Interviewer: The target is a winged helix-turn-helix domain-containing protein from Methanobrevibacter: MANKIQKKAKKCIKKIRLNKLINRHQQKADVLKKLFFIRFLYNGKTVDEAVELMEIALSTGHRWLDEWNEGGYENLYPKIQKWWA

The starting antibody Fv, numbered sequentially along each chain, is: VH: QVQLVQSGAEVKKPGSSVKVSCKASGGTSEFSIDGWVRQAPGQGLEWVGSVVSFIDFDNYARKFQGRVTITADKSSNIAYMELTSLRFEDTAVYYCARWYFGFGPPGSSSGGYDMVVWGQGTTVTVSS VL: QSALTQPPSASGSPGQSVTISCTGTYNDGRRYLFVSWYQQHAGKVPKLMIFEDSNRASGVPDRFSGSKSGNTASLTVSGLQAEDEADYYCSSLDIKNLVWVFGGGTKLTVL

In silico complex, binder last:
């Protein structure tokens, strides 16, 4: 009984930790995508054109531009990323 | 001025591993991507993988996934590419390259230009 | 699977113009972003010529120009000179997967 419960709990903890690692990697990937989006704008693309090329929603593109305009590169990080820096 | 200097040529047996170093002198790793590109004899350029050390992000070409690890040590300005389970077709010149993004806040006079700096290449020969 | 298709060779006489094409194998265009062109002389390291479709890298002569229409990018070398004889590679970013791809390369011969 106790060994069976311990094995189930250890398996669940591994899955939770794995999901956290995947989410953190995706958050870093998103920062890189935001940087390429901003590069489109510096090179003369409109927000409409850039979101189409990036395959993101228009509202997402405006939000990324607002993040950049408010605080530059440092403001592109998600909240979770910032709290561990 | 940024320079990239790579470790020397390697001769390896099939099934072994190789670890190539790339030391950057000068410059920053901010707003840059450190990539690894290989070129087999008489063949074209092939992207192996990259690390973006200022956001601690790495990614690899699908064909190398599981066999390659790219790391960077910011304190020493040395990047490494380790390729395991070597095969005859891994014989190539391996380049490190740093791609700097030319951008800043809107209205910055420093925006607009990319720069790519290449290492001299490291020949890896896989033979029995 | 994402491949960029280039002609394996191209040629021209001194003073002429040559255009090298680079076509994405995926048809949706969105996976064919940030096209760069590299020049590689025999035995040398590659050199960035064009970045983000049409921007010349610092120090690159203005006889090199890049353009993109749909999922085909083009490098045009005008006023061909002997030193332009080299291999030329396009590259692009697959933004969905954050992977770079290179074209197969084009050997430019100056006749």

Designer: All structures and outcomes here are computed predictions, not measurements.

Interviewer: What happens with light-chain L33I, L93F and I95G?

Designer: Leu33 touches target Phe40 and Leu53, Leu93 meets target Phe36, and Ile95 spans target Phe36 and Met54. Predicted binding is reduced. No reliable pose emerges, so contacts cannot explain why.

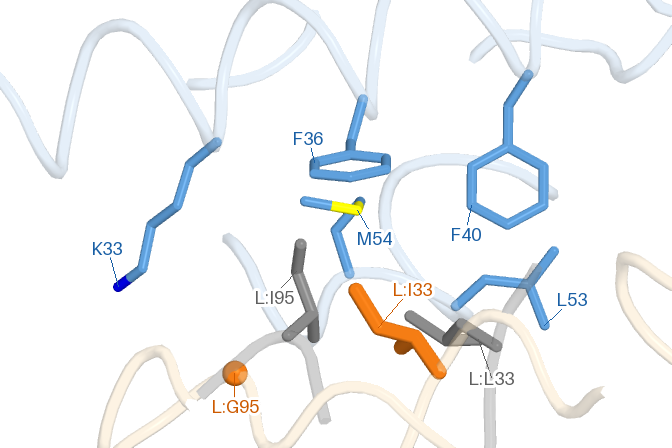
Light-chain L33I and I95G (old side chains gray, new orange) near target Phe36, Phe40, Leu53 and Met54 (blue). Only one of the repeated predictions is pictured each time, with dashes for its possible hydrogen bonds; the text counts only contacts that most of the models share.

Interviewer: And heavy-chain F101L with light-chain I95F?

Designer: Both original residues touch target Phe36, with Ile95 also reaching Met54. The pair is predicted to be neutral. Those contacts persist, while Leu101 adds target Leu35 and Phe95 adds target Lys33. Both sites apparently tolerate another hydrophobic shape.

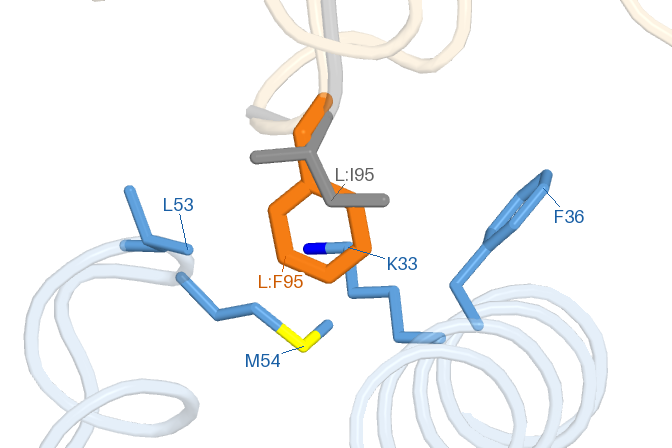
Light-chain I95F with target Lys33, Phe36 and Met54.

Interviewer: What about heavy-chain D56E?

Designer: Asp56 makes a salt bridge and a backbone hydrogen bond with target Lys28. Predicted binding is unchanged. The longer glutamate keeps only the hydrogen bond, suggesting that the bridge contributes little.

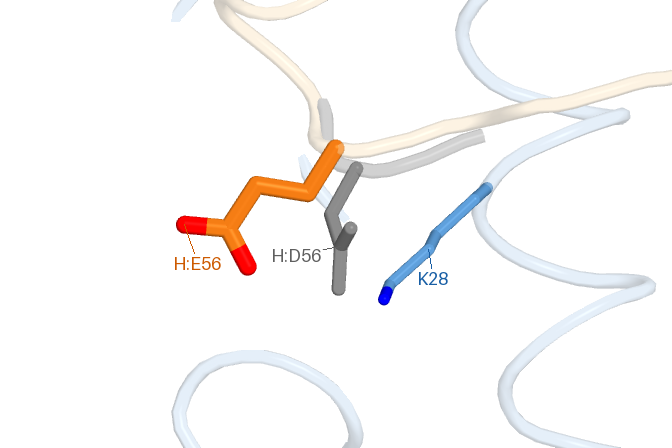
Heavy-chain D56E beside target Lys28.

Interviewer: Heavy-chain F31N and F57V together?

Designer: Phe31 rests against target Tyr73, and Phe57 lies along the target helix at His25, Lys28, Ala29 and Leu32. This ranks far worse. The variant cannot be placed reliably; losing aromatic surface may be responsible, but neither substitution is isolated.

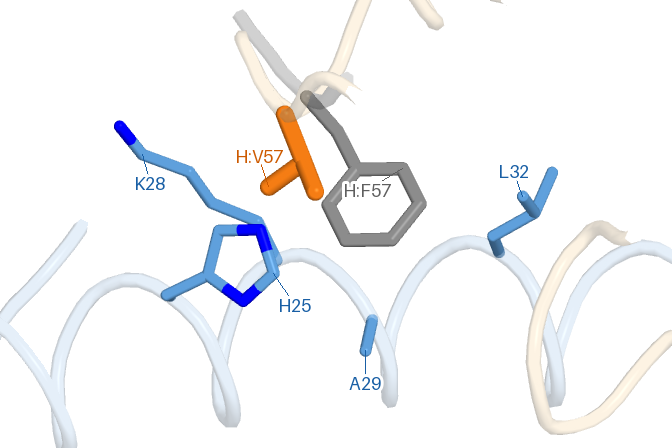
Heavy-chain F57V overlaid on the earlier pose, with target His25, Lys28, Ala29 and Leu32.

Interviewer: How does heavy-chain F103G fare?

Designer: Phe103, in CDR-H3, contacts target Leu35, Arg39, Tyr42 and Trp68. The variant is expected to be a weaker binder. Glycine holds no lasting contact, probably leaving this largely hydrophobic patch uncovered.

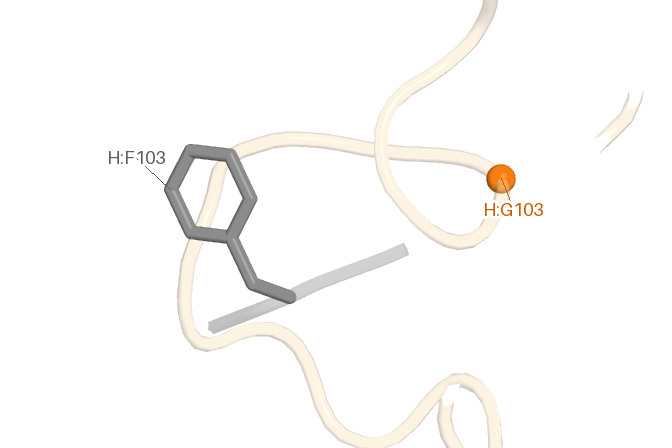
Heavy-chain F103G, with the old binder overlaid on the new pose.

Interviewer: What of heavy-chain F101L and S109G with light-chain F34M?

Designer: Phe101 touches target Phe36, Ser109 has no stable contact, and Phe34 meets target Phe36, Arg39 and Phe40. Predicted binding is improved, and this replaces the start as the running best. Leu101 and Met34 keep the phenylalanine contacts, while heavy-chain Tyr100 and Leu101 gain backbone hydrogen bonds to target Arg39. Slimmer side chains may let CDR-H3 settle closer, though no single substitution can take credit.

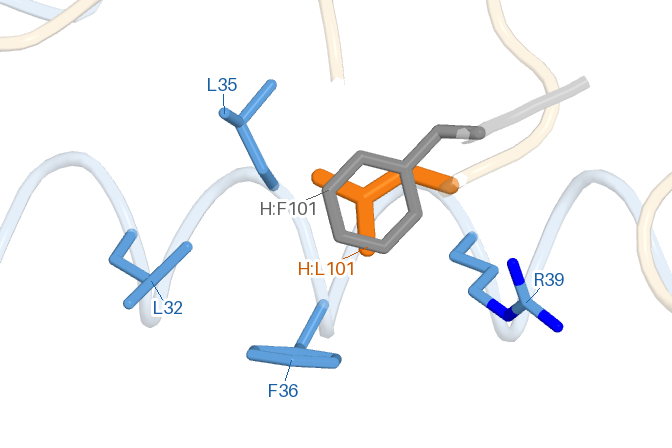
Heavy-chain F101L with target Leu32, Leu35, Phe36 and Arg39.

Interviewer: From there, heavy-chain L101E and F103M?

Designer: Leu101 engages target Phe36 and Arg39; Phe103 covers target Leu35, Ile38, Arg39, Tyr42 and Trp68. The pair is predicted to be strongly deleterious. There is no dependable pose, but burying a charge and removing a ring are both plausible costs.

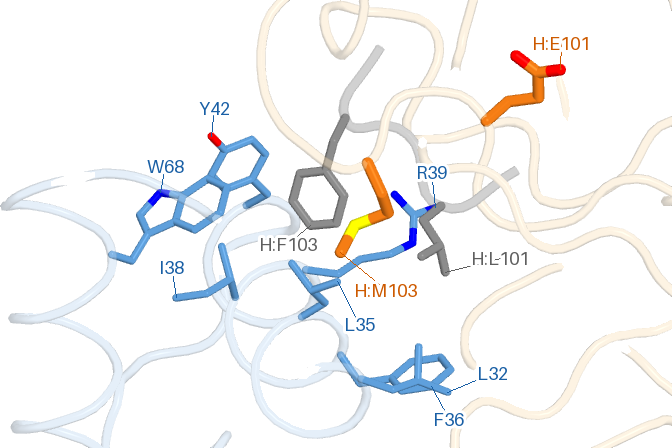
Heavy-chain L101E and F103M with target Phe36, Arg39, Tyr42 and Trp68.

Interviewer: And heavy-chain F54Q with light-chain D28F and L98Y?

Designer: Phe54 contacts target Leu35 and Tyr73, Asp28 has no regular partner, and Leu98 touches target Ala29, Leu32 and Lys33. The trial ranks worse. Gln54 only grazes target Tyr73, and Phe28 stays unengaged. Tyr98 keeps target Ala29 and hydrogen-bonds to target Gln26 and Asp30, which perhaps cannot repay the lost hydrophobic packing.

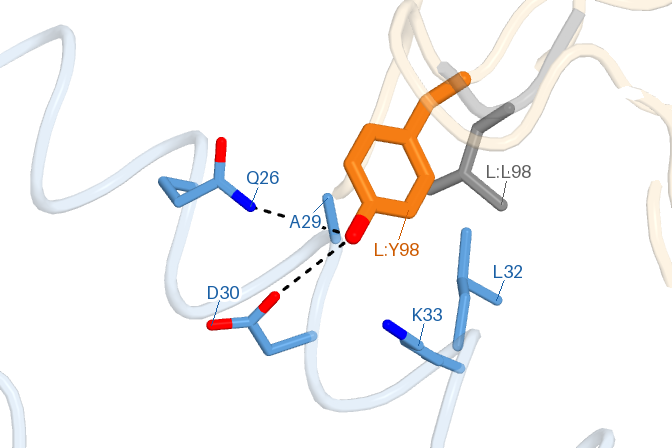
Light-chain L98Y with target Gln26, Ala29, Asp30, Leu32 and Lys33.

Interviewer: Light-chain R30A and I95Q?

Designer: Arg30 leans on target Glu55, and Ile95 on target Lys33, Phe36 and Met54. Predicted binding is reduced. Ala30 loses contact, although light-chain Arg31 gains a salt bridge to target Glu55. Gln95 merely brushes the target and leaves its Phe36, suggesting that a polar amide fits poorly here.

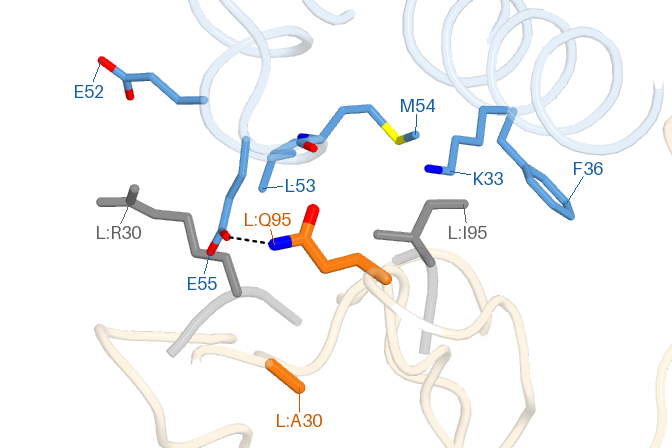
Light-chain R30A and I95Q with target Lys33, Phe36, Met54 and Glu55.

Interviewer: What does heavy-chain V52F do?

Designer: Val52, in CDR-H2, scarcely reaches target Leu32. The substitution is predicted to be beneficial and joins the running best. The ring sits against target Leu32 and Phe36, probably filling spare hydrophobic space.

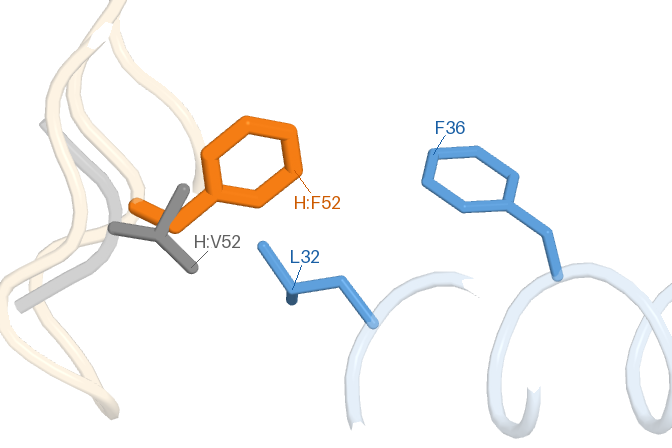
Heavy-chain V52F with target Leu32 and Phe36.

Interviewer: And heavy-chain G112P?

Designer: Gly112 skims target Arg39 and Asn43. Predicted binding is unchanged, so glycine stays. Proline makes no persistent contact, suggesting a peripheral position.

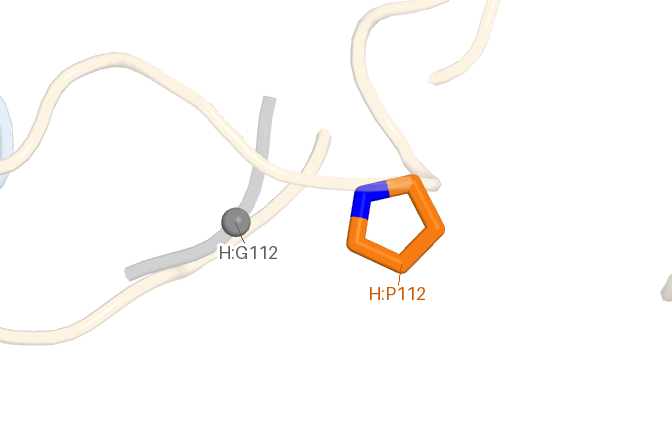
Heavy-chain G112P, with the old binder overlaid on the new pose.

Interviewer: How about heavy-chain F31M?

Designer: Phe31, in CDR-H1, now touches target Leu35 and Tyr73. A weaker binder is expected. Methionine retains only the Leu35 contact, so ring-to-ring packing with target Tyr73 probably matters.

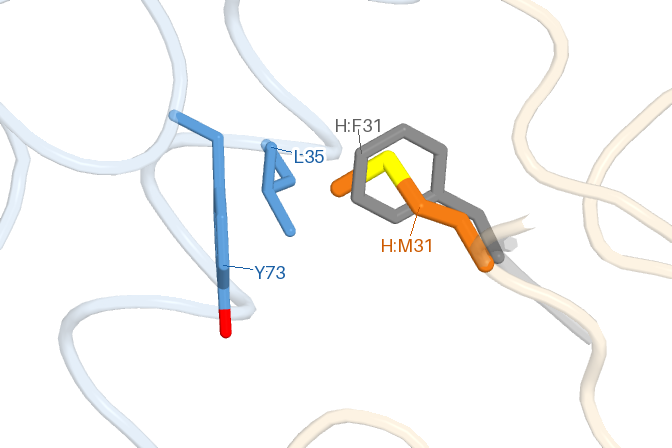
Heavy-chain F31M with target Leu35 and Tyr73.

Interviewer: Heavy-chain P105Y?

Designer: Pro105 lightly contacts target Tyr42. The variant ranks worse. Tyrosine does no more there, while heavy-chain Gly102 loses its backbone hydrogen bond to target Arg39 and heavy-chain Phe103 loses target Trp68. Proline may hold the loop in shape for its neighbours.

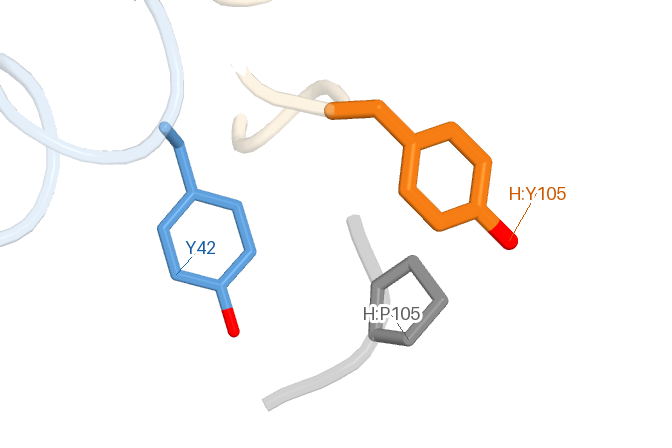
Heavy-chain P105Y near target Tyr42, with the old binder overlaid on the new pose.

Interviewer: What about heavy-chain F52V with light-chain L33V?

Designer: Phe52 covers target Leu32 and Phe36, while Leu33 now touches only target Leu53. This is expected to be a stronger binder and becomes the running best. Val52 keeps target Leu32, Val33 meets target Phe40 and Leu53, and heavy-chain Phe54 and Leu101 regain backbone hydrogen bonds to target Tyr73 and Arg39, respectively. Since V52F alone is favorable earlier, Val33 may supply the gain, or the preferred size at heavy-chain 52 may depend on context.

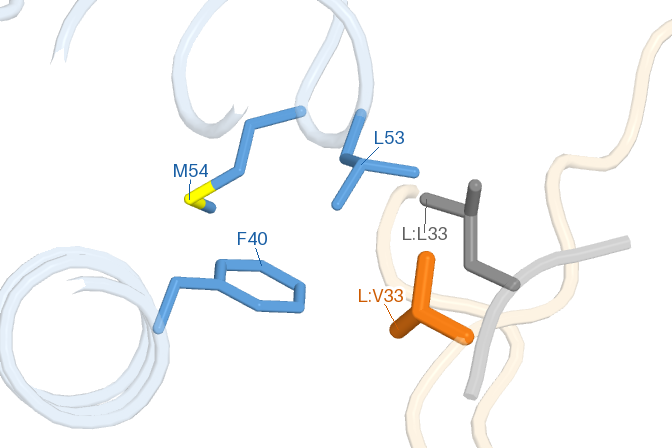
Light-chain L33V with target Phe40, Leu53 and Met54.

Interviewer: And heavy-chain F54N with light-chain M34F?

Designer: Phe54 lies against target Leu35 and Tyr73, and Met34 against target Phe36, Arg39 and Phe40. The combination is predicted to be deleterious. Phe34 keeps those partners, but Asn54 only grazes target Tyr77, and heavy-chain Leu101 loses its bond to target Arg39. The missing ring is a likely cause, though added bulk at light-chain 34 may contribute.

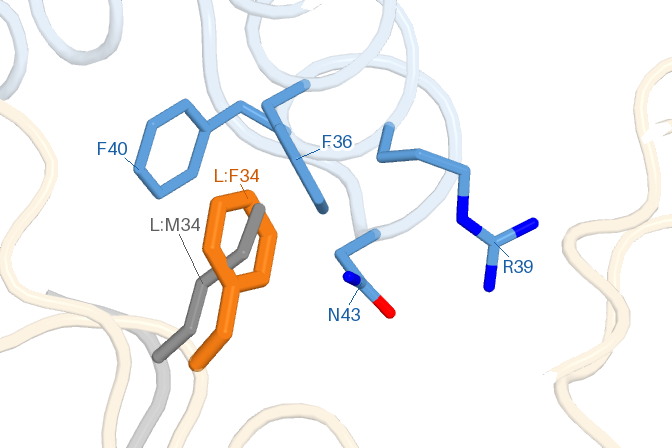
Light-chain M34F with target Phe36, Arg39, Phe40 and Asn43.

Interviewer: Which design is best overall?

Designer: The one carrying heavy-chain F101L and S109G with light-chain L33V and F34M. It ranks far better than the start, with moderate confidence in its predicted interface: VH: QVQLVQSGAEVKKPGSSVKVSCKASGGTSEFSIDGWVRQAPGQGLEWVGSVVSFIDFDNYARKFQGRVTITADKSSNIAYMELTSLRFEDTAVYYCARWYLGFGPPGSGSGGYDMVVWGQGTTVTVSS VL: QSALTQPPSASGSPGQSVTISCTGTYNDGRRYVMVSWYQQHAGKVPKLMIFEDSNRASGVPDRFSGSKSGNTASLTVSGLQAEDEADYYCSSLDIKNLVWVFGGGTKLTVL

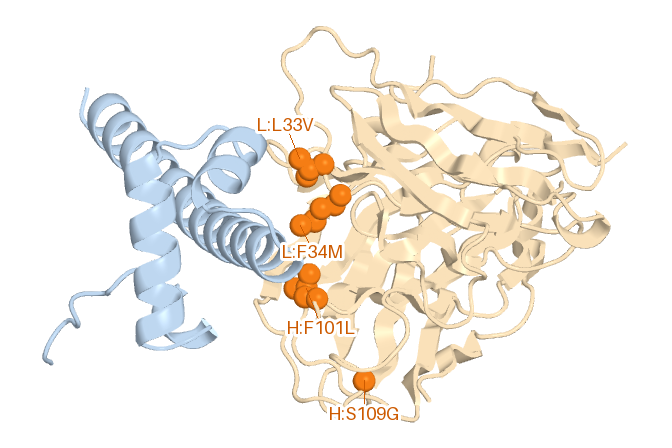
The final complex, target pale blue and binder pale orange, with side chains differing from the start as orange spheres.

Interviewer: So what does this target want from a binder?

Designer: The predictions favor hydrophobic cover for its helices. On the heavy chain, that means aromatic rings at 31 for target Tyr73 and at 103 for the patch around target Tyr42 and Trp68. Combined trials suggest keeping rings at heavy-chain 54 and 57 too.

Around target Phe36, Phe40, Leu53 and Met54, they favor moderately sized nonpolar side chains: heavy-chain Leu101 and light-chain Val33, Met34 and Ile95. Target Leu32 accepts valine or phenylalanine at heavy-chain 52, and backbone hydrogen bonds from CDR-H3 to target Arg39 accompany the better designs.

They argue against replacing heavy-chain Pro105 with tyrosine, trimming packing residues to glycine, or putting polar or charged side chains at the hydrophobic contacts.